# Refining a minibinder against a fungal cell wall protein

The target is a cell wall beta-glucan synthesis protein from Eurotiales, possibly a single domain of it.

Target sequence: MKSFVFAALAITGTAQRIWIQAPVLDQQVIPGDDLVIEIQSEDSSTPYTDIAAAIGIQPWSRGSYDGELGEYLVYQGNWSIEGFAYPQGGLYTNVTVTVPSDVPLGPAVLSVAMFQVYSSENSPSLETASTNISVVSSS

Starting binder: MNTSAALIIRLVRFERKSKGGDEEEALELYIKTMRKIRKEKKSGKIDPEDAKLFKKYVRLVAKKYKPYIEEYDKEDNKDDD

Modelled complex:
Amino acid sequence: MKSFVFAALAITGTAQRIWIQAPVLDQQVIPGDDLVIEIQSEDSSTPYTDIAAAIGIQPWSRGSYDGELGEYLVYQGNWSIEGFAYPQGGLYTNVTVTVPSDVPLGPAVLSVAMFQVYSSENSPSLETASTNISVVSSS
Amino acid sequence: MNTSAALIIRLVRFERKSKGGDEEEALELYIKTMRKIRKEKKSGKIDPEDAKLFKKYVRLVAKKYKPYIEEYDKEDNKDDD
């Protein structure tokens, strides 16, 4: 029996407070094209705000990129919740980025780091999530 | 845009090295991260309230994994706005 780990990218060994809703696991992306990235976060009983996020891509062919989000940084900036992700129940934001034109074809990891602040005690947190994407040729 | 991706990346790296790195490496990254936050506040790339939150996070990470940085934390606080 073959095992499929569909939600493995949402599992980091700690409680997952953000996750990547788009791109979906192994979604095909094309260098130079736009890519919509949707990040959802837990609708916590303790109010929080998103302050900023960074999103990067690391091709599998280039190995791990220790301590960083990847060789190809595709987003950096302020981040704010757009709304509720009914029926998933999370909070969401969508951003459109450009896939770097020079990213190698093949599998890659897309990683997000999001800086959040909980209103109780003004408590900052840094949340991360990753998913796999498939970089493919347009032709 | 009020936040640099370089700050987020530095926070990720500092946290990883605080958990698993040696004390001297973690202290070096602490100092460099705090200097970067101050530089970006001074240049206007992040607003002062966000800078306070980034510094608070760096201190929380250090306190959790490398509590010996407390002495530098006291000296560093003299430079806070």

All structures and effects here come from computation, and none was measured in an experiment.

## 1. Positions 9 and 56

The first variant changes binder isoleucine 9 to leucine and lysine 56 to arginine. Ile9 rests against target Glu68 and Leu73, while Lys56 lies on target Pro124 and hydrogen-bonds to the backbone of Glu121 and Asn122. Is this a predicted upgrade or downgrade?

A downgrade, so the starting design stays. Leu9 trades Glu68 for Leu69, Arg56 loses the Glu121 bond, and binder Val12 moves from target Leu126 to Leu69. Even similar side chains may fit differently.

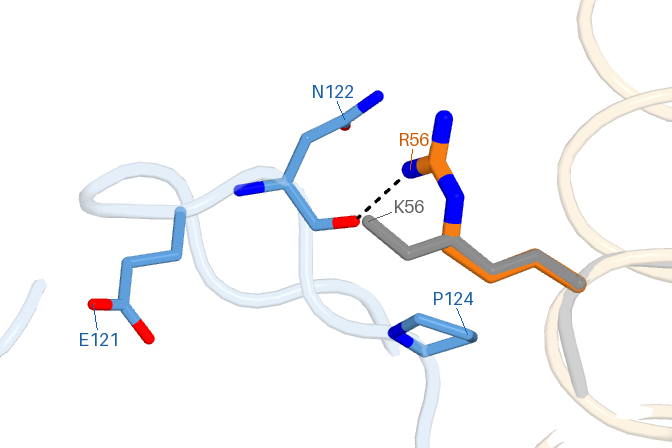
Lysine 56 to arginine beside target Glu121, Asn122 and Pro124, with the old side chain gray, the new one orange and target residues blue. These views use one predicted model apiece and draw its polar contacts as dashes; only those that persist from model to model count as bonds in the text.

## 2. Positions 2 and 57

Binder asparagine 2 goes to aspartate and tyrosine 57 to asparagine. Asn2 only grazes target Asn78, while Tyr57 spreads across target Phe115, Pro124, Ser125 and Leu126. What is the computed effect on binding?

Strongly negative, with no reliable binding position. Losing the broad ring at 57 is the likelier cause.

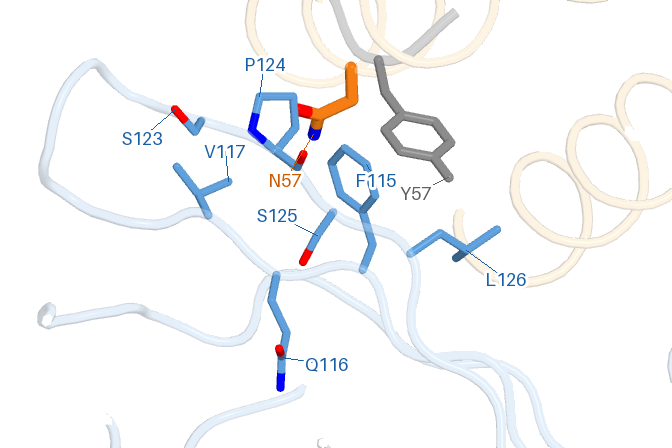
Tyrosine 57 to asparagine near target Phe115, Pro124, Ser125 and Leu126.

## 3. Positions 6, 54 and 57

This variant takes binder alanine 6 to asparagine, phenylalanine 54 to tyrosine and tyrosine 57 to isoleucine. Ala6 brushes target Gln76, and both rings touch target Phe115. Does predicted affinity rise?

No, it falls, and the binder shifts. Asn6 bonds to the target backbone at Leu69 and Gly70, and Tyr54 adds Ala52 and Gln76, but Ile57 keeps only Phe115. Releasing target Pro124 through Leu126 may outweigh the gains.

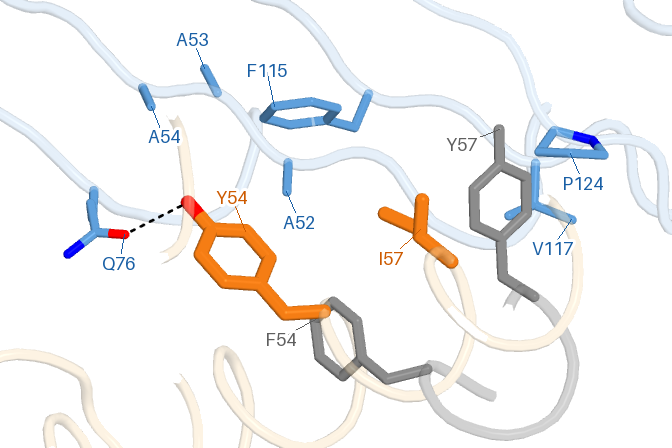
Tyrosine 57 to isoleucine and phenylalanine 54 to tyrosine, with target Ala52, Gln76, Phe115 and Pro124.

## 4. Positions 9, 11 and 12

Binder isoleucine 9 goes to tyrosine, leucine 11 to tryptophan and valine 12 to asparagine. The originals touch target Glu68 and Leu73, Phe115, and Leu126, respectively. Is the prediction better, worse or a tie?

Far worse, and no convincing complex forms. The large rings may crowd the interface, while asparagine puts a polar group against a greasy patch.

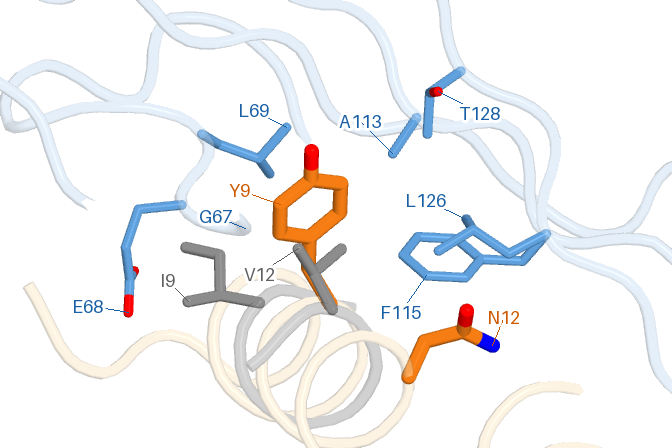
Isoleucine 9 to tyrosine and valine 12 to asparagine, near target Glu68, Leu69 and Leu126.

## 5. Positions 1, 8 and 16

Next come binder methionine 1 to arginine, isoleucine 8 to serine and arginine 16 to tyrosine. Met1 touches target Gln76 and Gly77, Ile8 covers target Ala54, and Arg16 forms a salt bridge with target Asp66. Should we expect an upgrade or a downgrade?

A large downgrade, with the binder's placement uncertain. Giving up both hydrophobic packing and a charge pair could explain it.

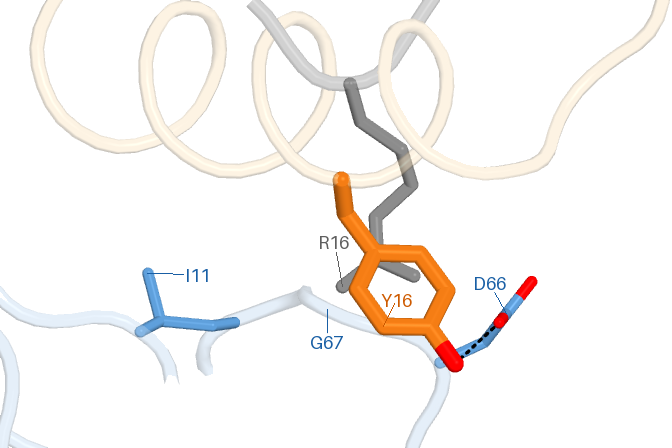
Arginine 16 to tyrosine beside target Asp66 and Gly67.

## 6. Positions 5, 13 and 56

Binder alanine 5 goes to leucine, arginine 13 to tyrosine and lysine 56 to glycine. Ala5 nestles against target Leu73 and Gln76, Arg13 skims target Gly67 and Glu68, and Lys56 holds the target loop at Glu121 and Asn122. What is the modelled effect on binding?

Sharply negative, leaving no trustworthy structure. Glycine cannot make the lysine's hydrogen bonds and tends to weaken helices, and leucine may be too large for position 5.

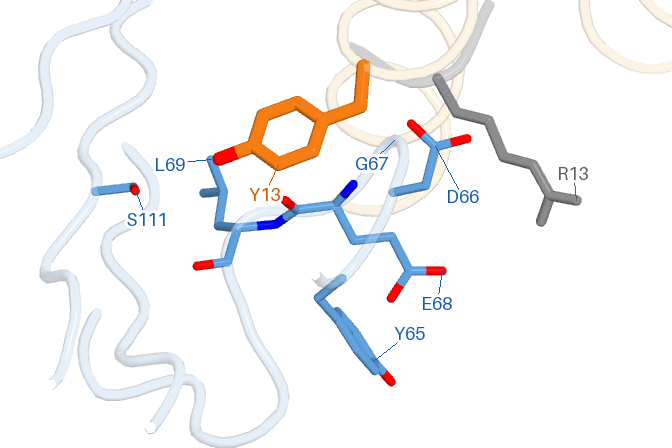
Arginine 13 to tyrosine near target Asp66, Gly67 and Glu68.

## 7. Positions 5, 13 and 60

Here binder alanine 5 goes to isoleucine, arginine 13 to valine and leucine 60 to histidine. Besides the contacts just described for Ala5 and Arg13, Leu60 leans on target Pro124. Is this a predicted gain in affinity?

No, a large loss, and the binder finds no dependable position. Like the previous variant, this one enlarges position 5 and removes the charge at 13, so either could be responsible, as could the histidine.

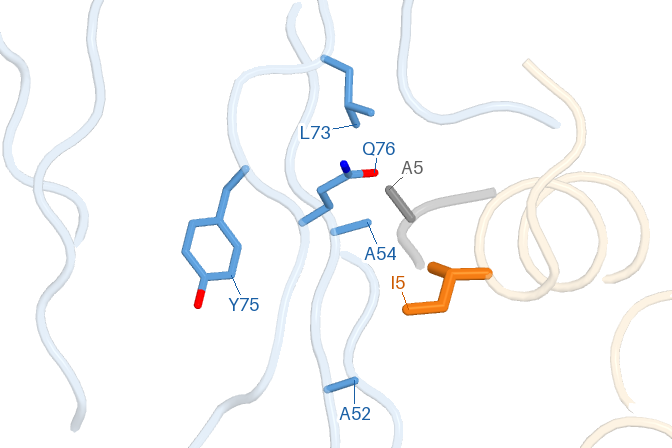
Alanine 5 to isoleucine near target Leu73 and Gln76.

## 8. Positions 11 and 53

Binder leucine 11 goes to threonine and leucine 53 to glutamate. Both leucines touch target Phe115, and Leu53 also meets Val117. Is the computed result better, worse or a tie?

Much worse, with no credible arrangement of the pair. Burying a charge against these nonpolar residues is probably costly, and threonine offers less hydrophobic surface.

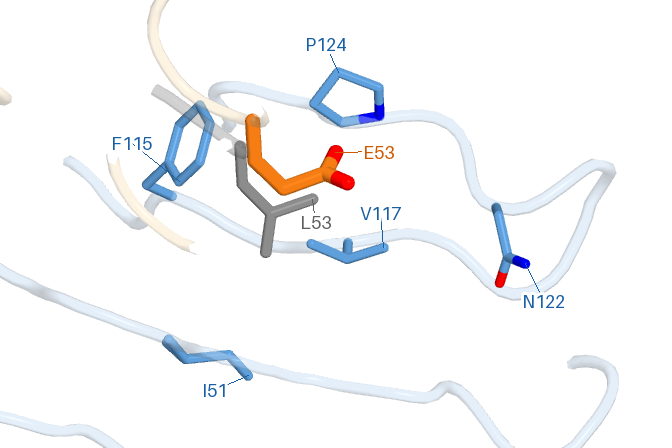
Leucine 53 to glutamate beside target Phe115 and Val117.

## 9. Positions 11, 17 and 57

This variant changes binder leucine 11 to histidine, lysine 17 to glutamate and tyrosine 57 to phenylalanine. Leu11 and Tyr57 share target Phe115, and Lys17 lightly touches target Asp66. Is it a predicted upgrade or downgrade?

A steep downgrade, and the complex cannot be placed reliably. Histidine may be too polar for Phe115, and glutamate may repel Asp66. The result therefore cannot tell us whether the tyrosine's hydroxyl matters.

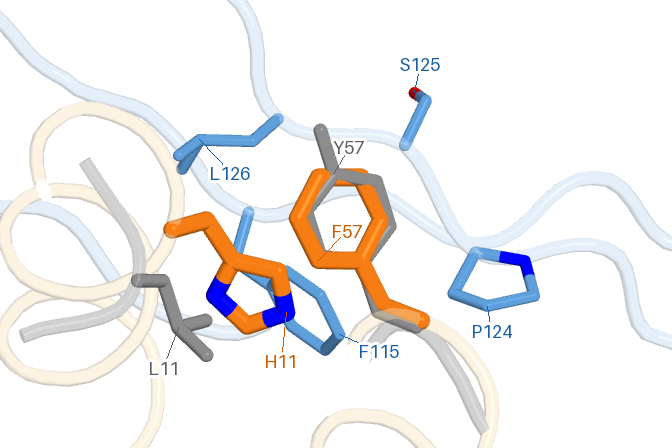
Tyrosine 57 to phenylalanine and leucine 11 to histidine, with target Phe115, Pro124 and Leu126.

## 10. Positions 4, 9 and 57

Binder serine 4 goes to glutamine, isoleucine 9 to histidine and tyrosine 57 to leucine. Ser4 grazes target Gln76, Ile9 meets target Glu68 and Leu73, and Tyr57 covers target Phe115 and its neighbors. What is the expected effect on binding?

Strongly negative, again without a settled position. A ring at 9 and the loss of Tyr57 are both plausible causes, since each has accompanied earlier losses.

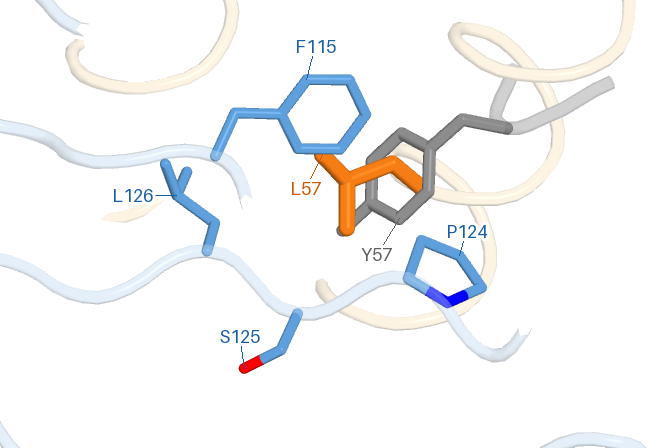
Tyrosine 57 to leucine near target Phe115, Pro124, Ser125 and Leu126.

## 11. Positions 9 and 53

Binder isoleucine 9, against target Glu68 and Leu73, goes to valine. Leucine 53, against target Phe115 and Val117, goes to phenylalanine. Does predicted affinity rise?

Yes, and this becomes the best design so far. Both positions keep their partners, with Val9 adding target Leu69 and Phe53 adding Asn122. Binder Asp50 and Phe54 also reach target Ile51. The pair may seat the helices more snugly, though neither replacement can be credited alone.

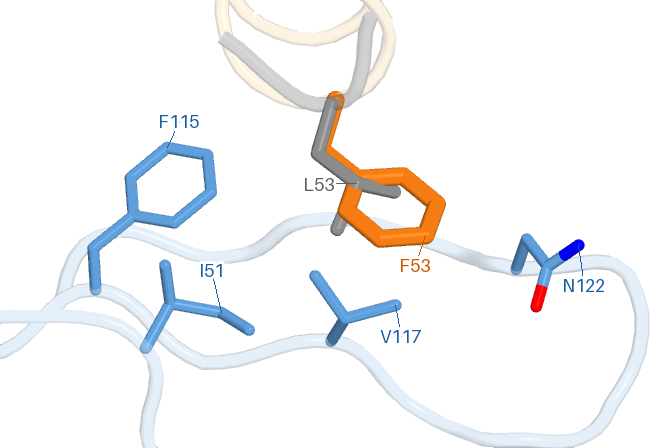
Leucine 53 to phenylalanine among target Ile51, Phe115, Val117 and Asn122.

## 12. Positions 7, 13 and 15

Binder leucine 7 goes to isoleucine, arginine 13 to lysine and glutamate 15 to arginine. Leu7 and Glu15 have no lasting target contact, while Arg13 now forms a salt bridge with target Glu68 and a backbone hydrogen bond with Gly67. Is the prediction better, worse or a tie?

Better, and all three are carried forward. Ile7 stays clear of the target and Lys13 preserves the arginine's contacts. Arg15 lies along target Leu126 and hydrogen-bonds to its backbone and to Thr128, making it the likeliest contributor.

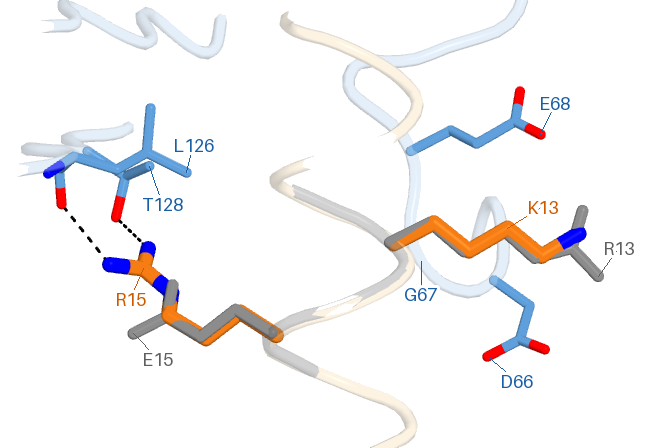
Arginine 13 to lysine and glutamate 15 to arginine, with target Gly67, Glu68, Leu126 and Thr128.

## 13. Positions 2, 15 and 16

Binder asparagine 2 goes to leucine, arginine 15 to glutamate and arginine 16 to isoleucine. Asn2 now bonds through its backbone to target Gln76, Arg15 holds target Leu126 and Thr128, and Arg16 pairs with target Asp66. Should we expect an upgrade or a downgrade?

A downgrade from the best design so far. Leu2 and Ile16 lose steady contact, and Glu15 only brushes Leu126. The missing hydrogen bonds and salt bridge probably account for it.

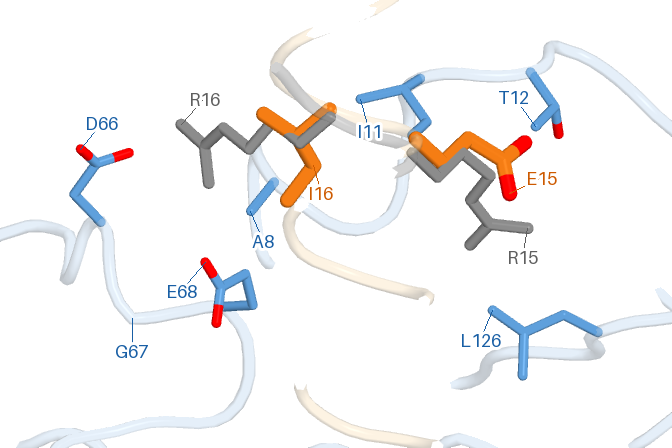
Arginine 15 to glutamate and arginine 16 to isoleucine, near target Asp66, Gly67 and Leu126.

## 14. Position 10

Binder arginine 10, which has no consistent target partner, goes to leucine. What is the computed effect on binding?

About neutral, so Arg10 stays. Leucine makes no steady contact either, suggesting that this position contributes little.

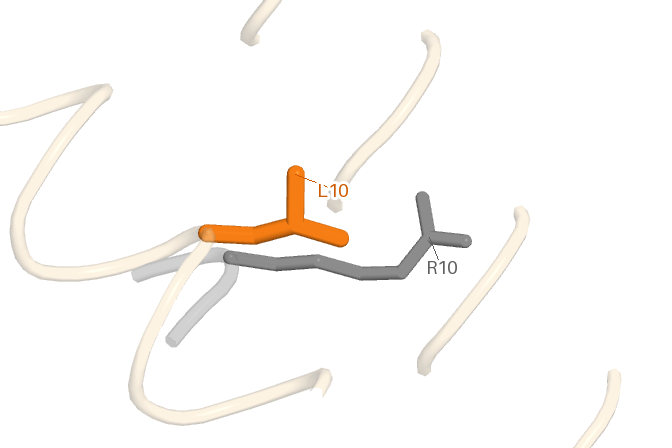
Arginine 10 to leucine, with no target residue close enough to be drawn.

## 15. Positions 8, 9 and 53

Binder isoleucine 8 goes to leucine, valine 9 to lysine and phenylalanine 53 to leucine. Ile8 now touches target Ala52 and Phe115, Val9 meets target Glu68, and Phe53 spans target Phe115, Val117 and Asn122. Is this a predicted gain in affinity?

No, affinity is about unchanged, and the variant is set aside. Leu8 adds Ala53 and Ala54, Lys9 moves to Leu69 and bonds to the Gly70 backbone, and Leu53 trades Asn122 for Ile51. Binder Lys13 loses its bond to target Gly67, so gains and losses may cancel.

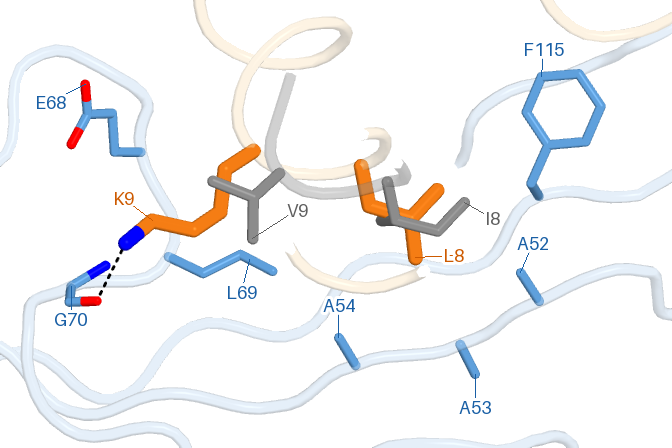
Isoleucine 8 to leucine and valine 9 to lysine, with target Ala52, Ala54, Leu69, Gly70 and Phe115.

## 16. Positions 9, 13 and 17

Binder valine 9 goes to isoleucine, lysine 13 to arginine and lysine 17 to isoleucine. Val9 touches target Glu68, Lys13 engages target Gly67 and Glu68, and Lys17 now pairs with target Asp66. Is the modelled result better, worse or a tie?

A tie, so nothing is carried forward. Ile9 adds Leu69, Arg13 keeps the Glu68 salt bridge but releases Gly67, and Ile17 leaves the interface. The salt bridge from 17 seems dispensable here.

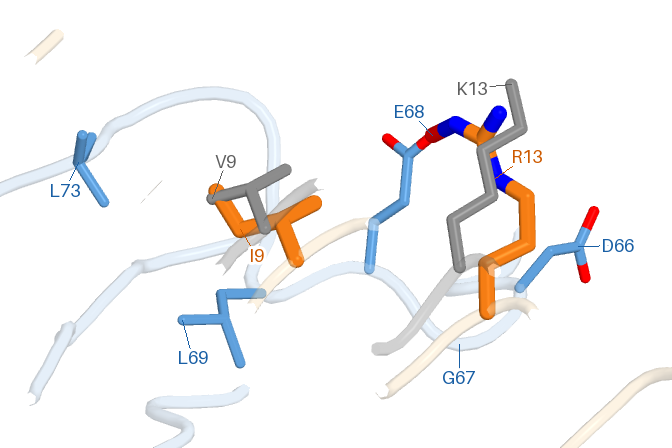
Lysine 13 to arginine and valine 9 to isoleucine, near target Gly67, Glu68 and Leu69.

## 17. Position 8

Binder isoleucine 8, resting on target Ala52 and Phe115, goes to valine. Is this a predicted upgrade or downgrade?

An upgrade, and the new best design so far. Val8 keeps both partners and adds target Ala113, perhaps because a shorter side chain settles closer to the strands. The gain comes even though binder Met1 and Asn2 release target Gln76, and binder Glu25 nears the like-charged target Asp66.

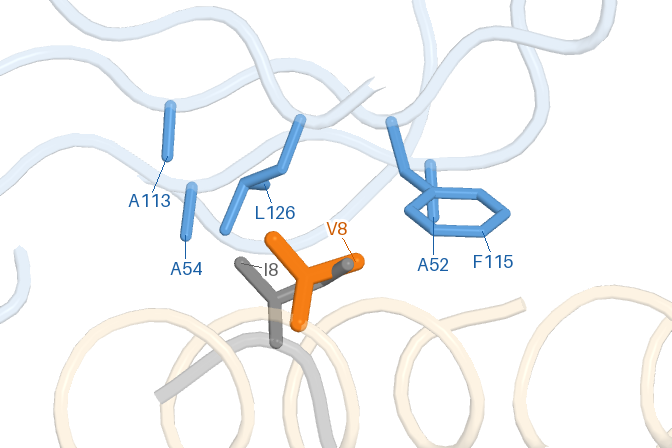
Isoleucine 8 to valine among target Ala52, Ala113 and Phe115.

## 18. Position 54

Binder phenylalanine 54, touching target Ile51 and Phe115, goes to leucine. What is the expected effect on binding?

Negative, so Phe54 stays. Leu54 no longer reaches Ile51, and binder Val8 loses target Phe115. The ring probably fills space that leucine cannot.

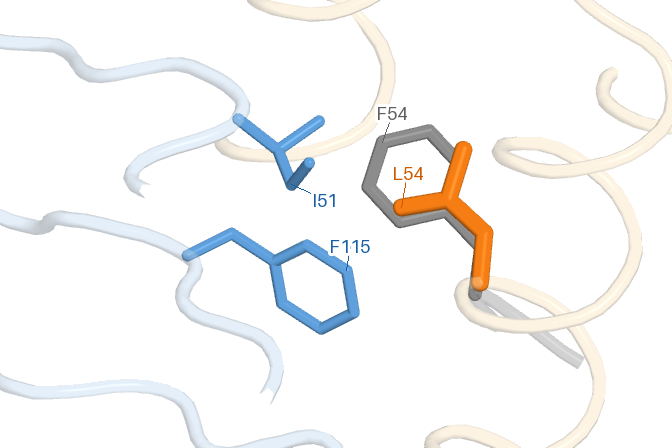
Phenylalanine 54 to leucine beside target Ile51 and Phe115.

## What this target wants

The best design overall is variant 17, predicted to bind far better than the start and with a confidently modelled interface. It carries Ile7, Val8, Val9, Lys13, Arg15 and Phe53.

Final binder: MNTSAAIVVRLVKFRRKSKGGDEEEALELYIKTMRKIRKEKKSGKIDPEDAKFFKKYVRLVAKKYKPYIEEYDKEDNKDDD

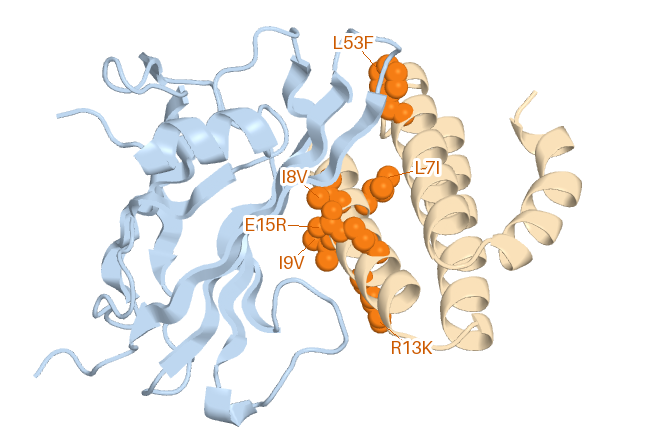
The final complex, with the target pale blue, the binder pale orange and the side chains that differ from the start as orange spheres.

The predictions favor a hydrophobic cluster around target Phe115, built from binder positions 8, 11, 53, 54 and 57. Single replacements support valine over isoleucine at 8 and phenylalanine over leucine at 54. Grouped replacements suggest keeping Leu11, Tyr57 and either phenylalanine or leucine at 53. Alongside the cluster, compact Ala5, Val9 and Val12 meet target Gln76, Leu73 and Leu69, and Leu60 covers target Pro124.

At the edges, the predictions favor positive side chains. Binder Lys13, Arg16 and Lys17 face the acidic target loop from Asp66 to Glu68, Arg15 bonds to target Leu126 and Thr128, and Lys56 holds the target backbone at Glu121 and Asn122.

They disfavor polar or charged residues in the Phe115 cluster, bulk at 5, rings at 9 and stripping positive charge from the edges, although each of these was tested only alongside other replacements.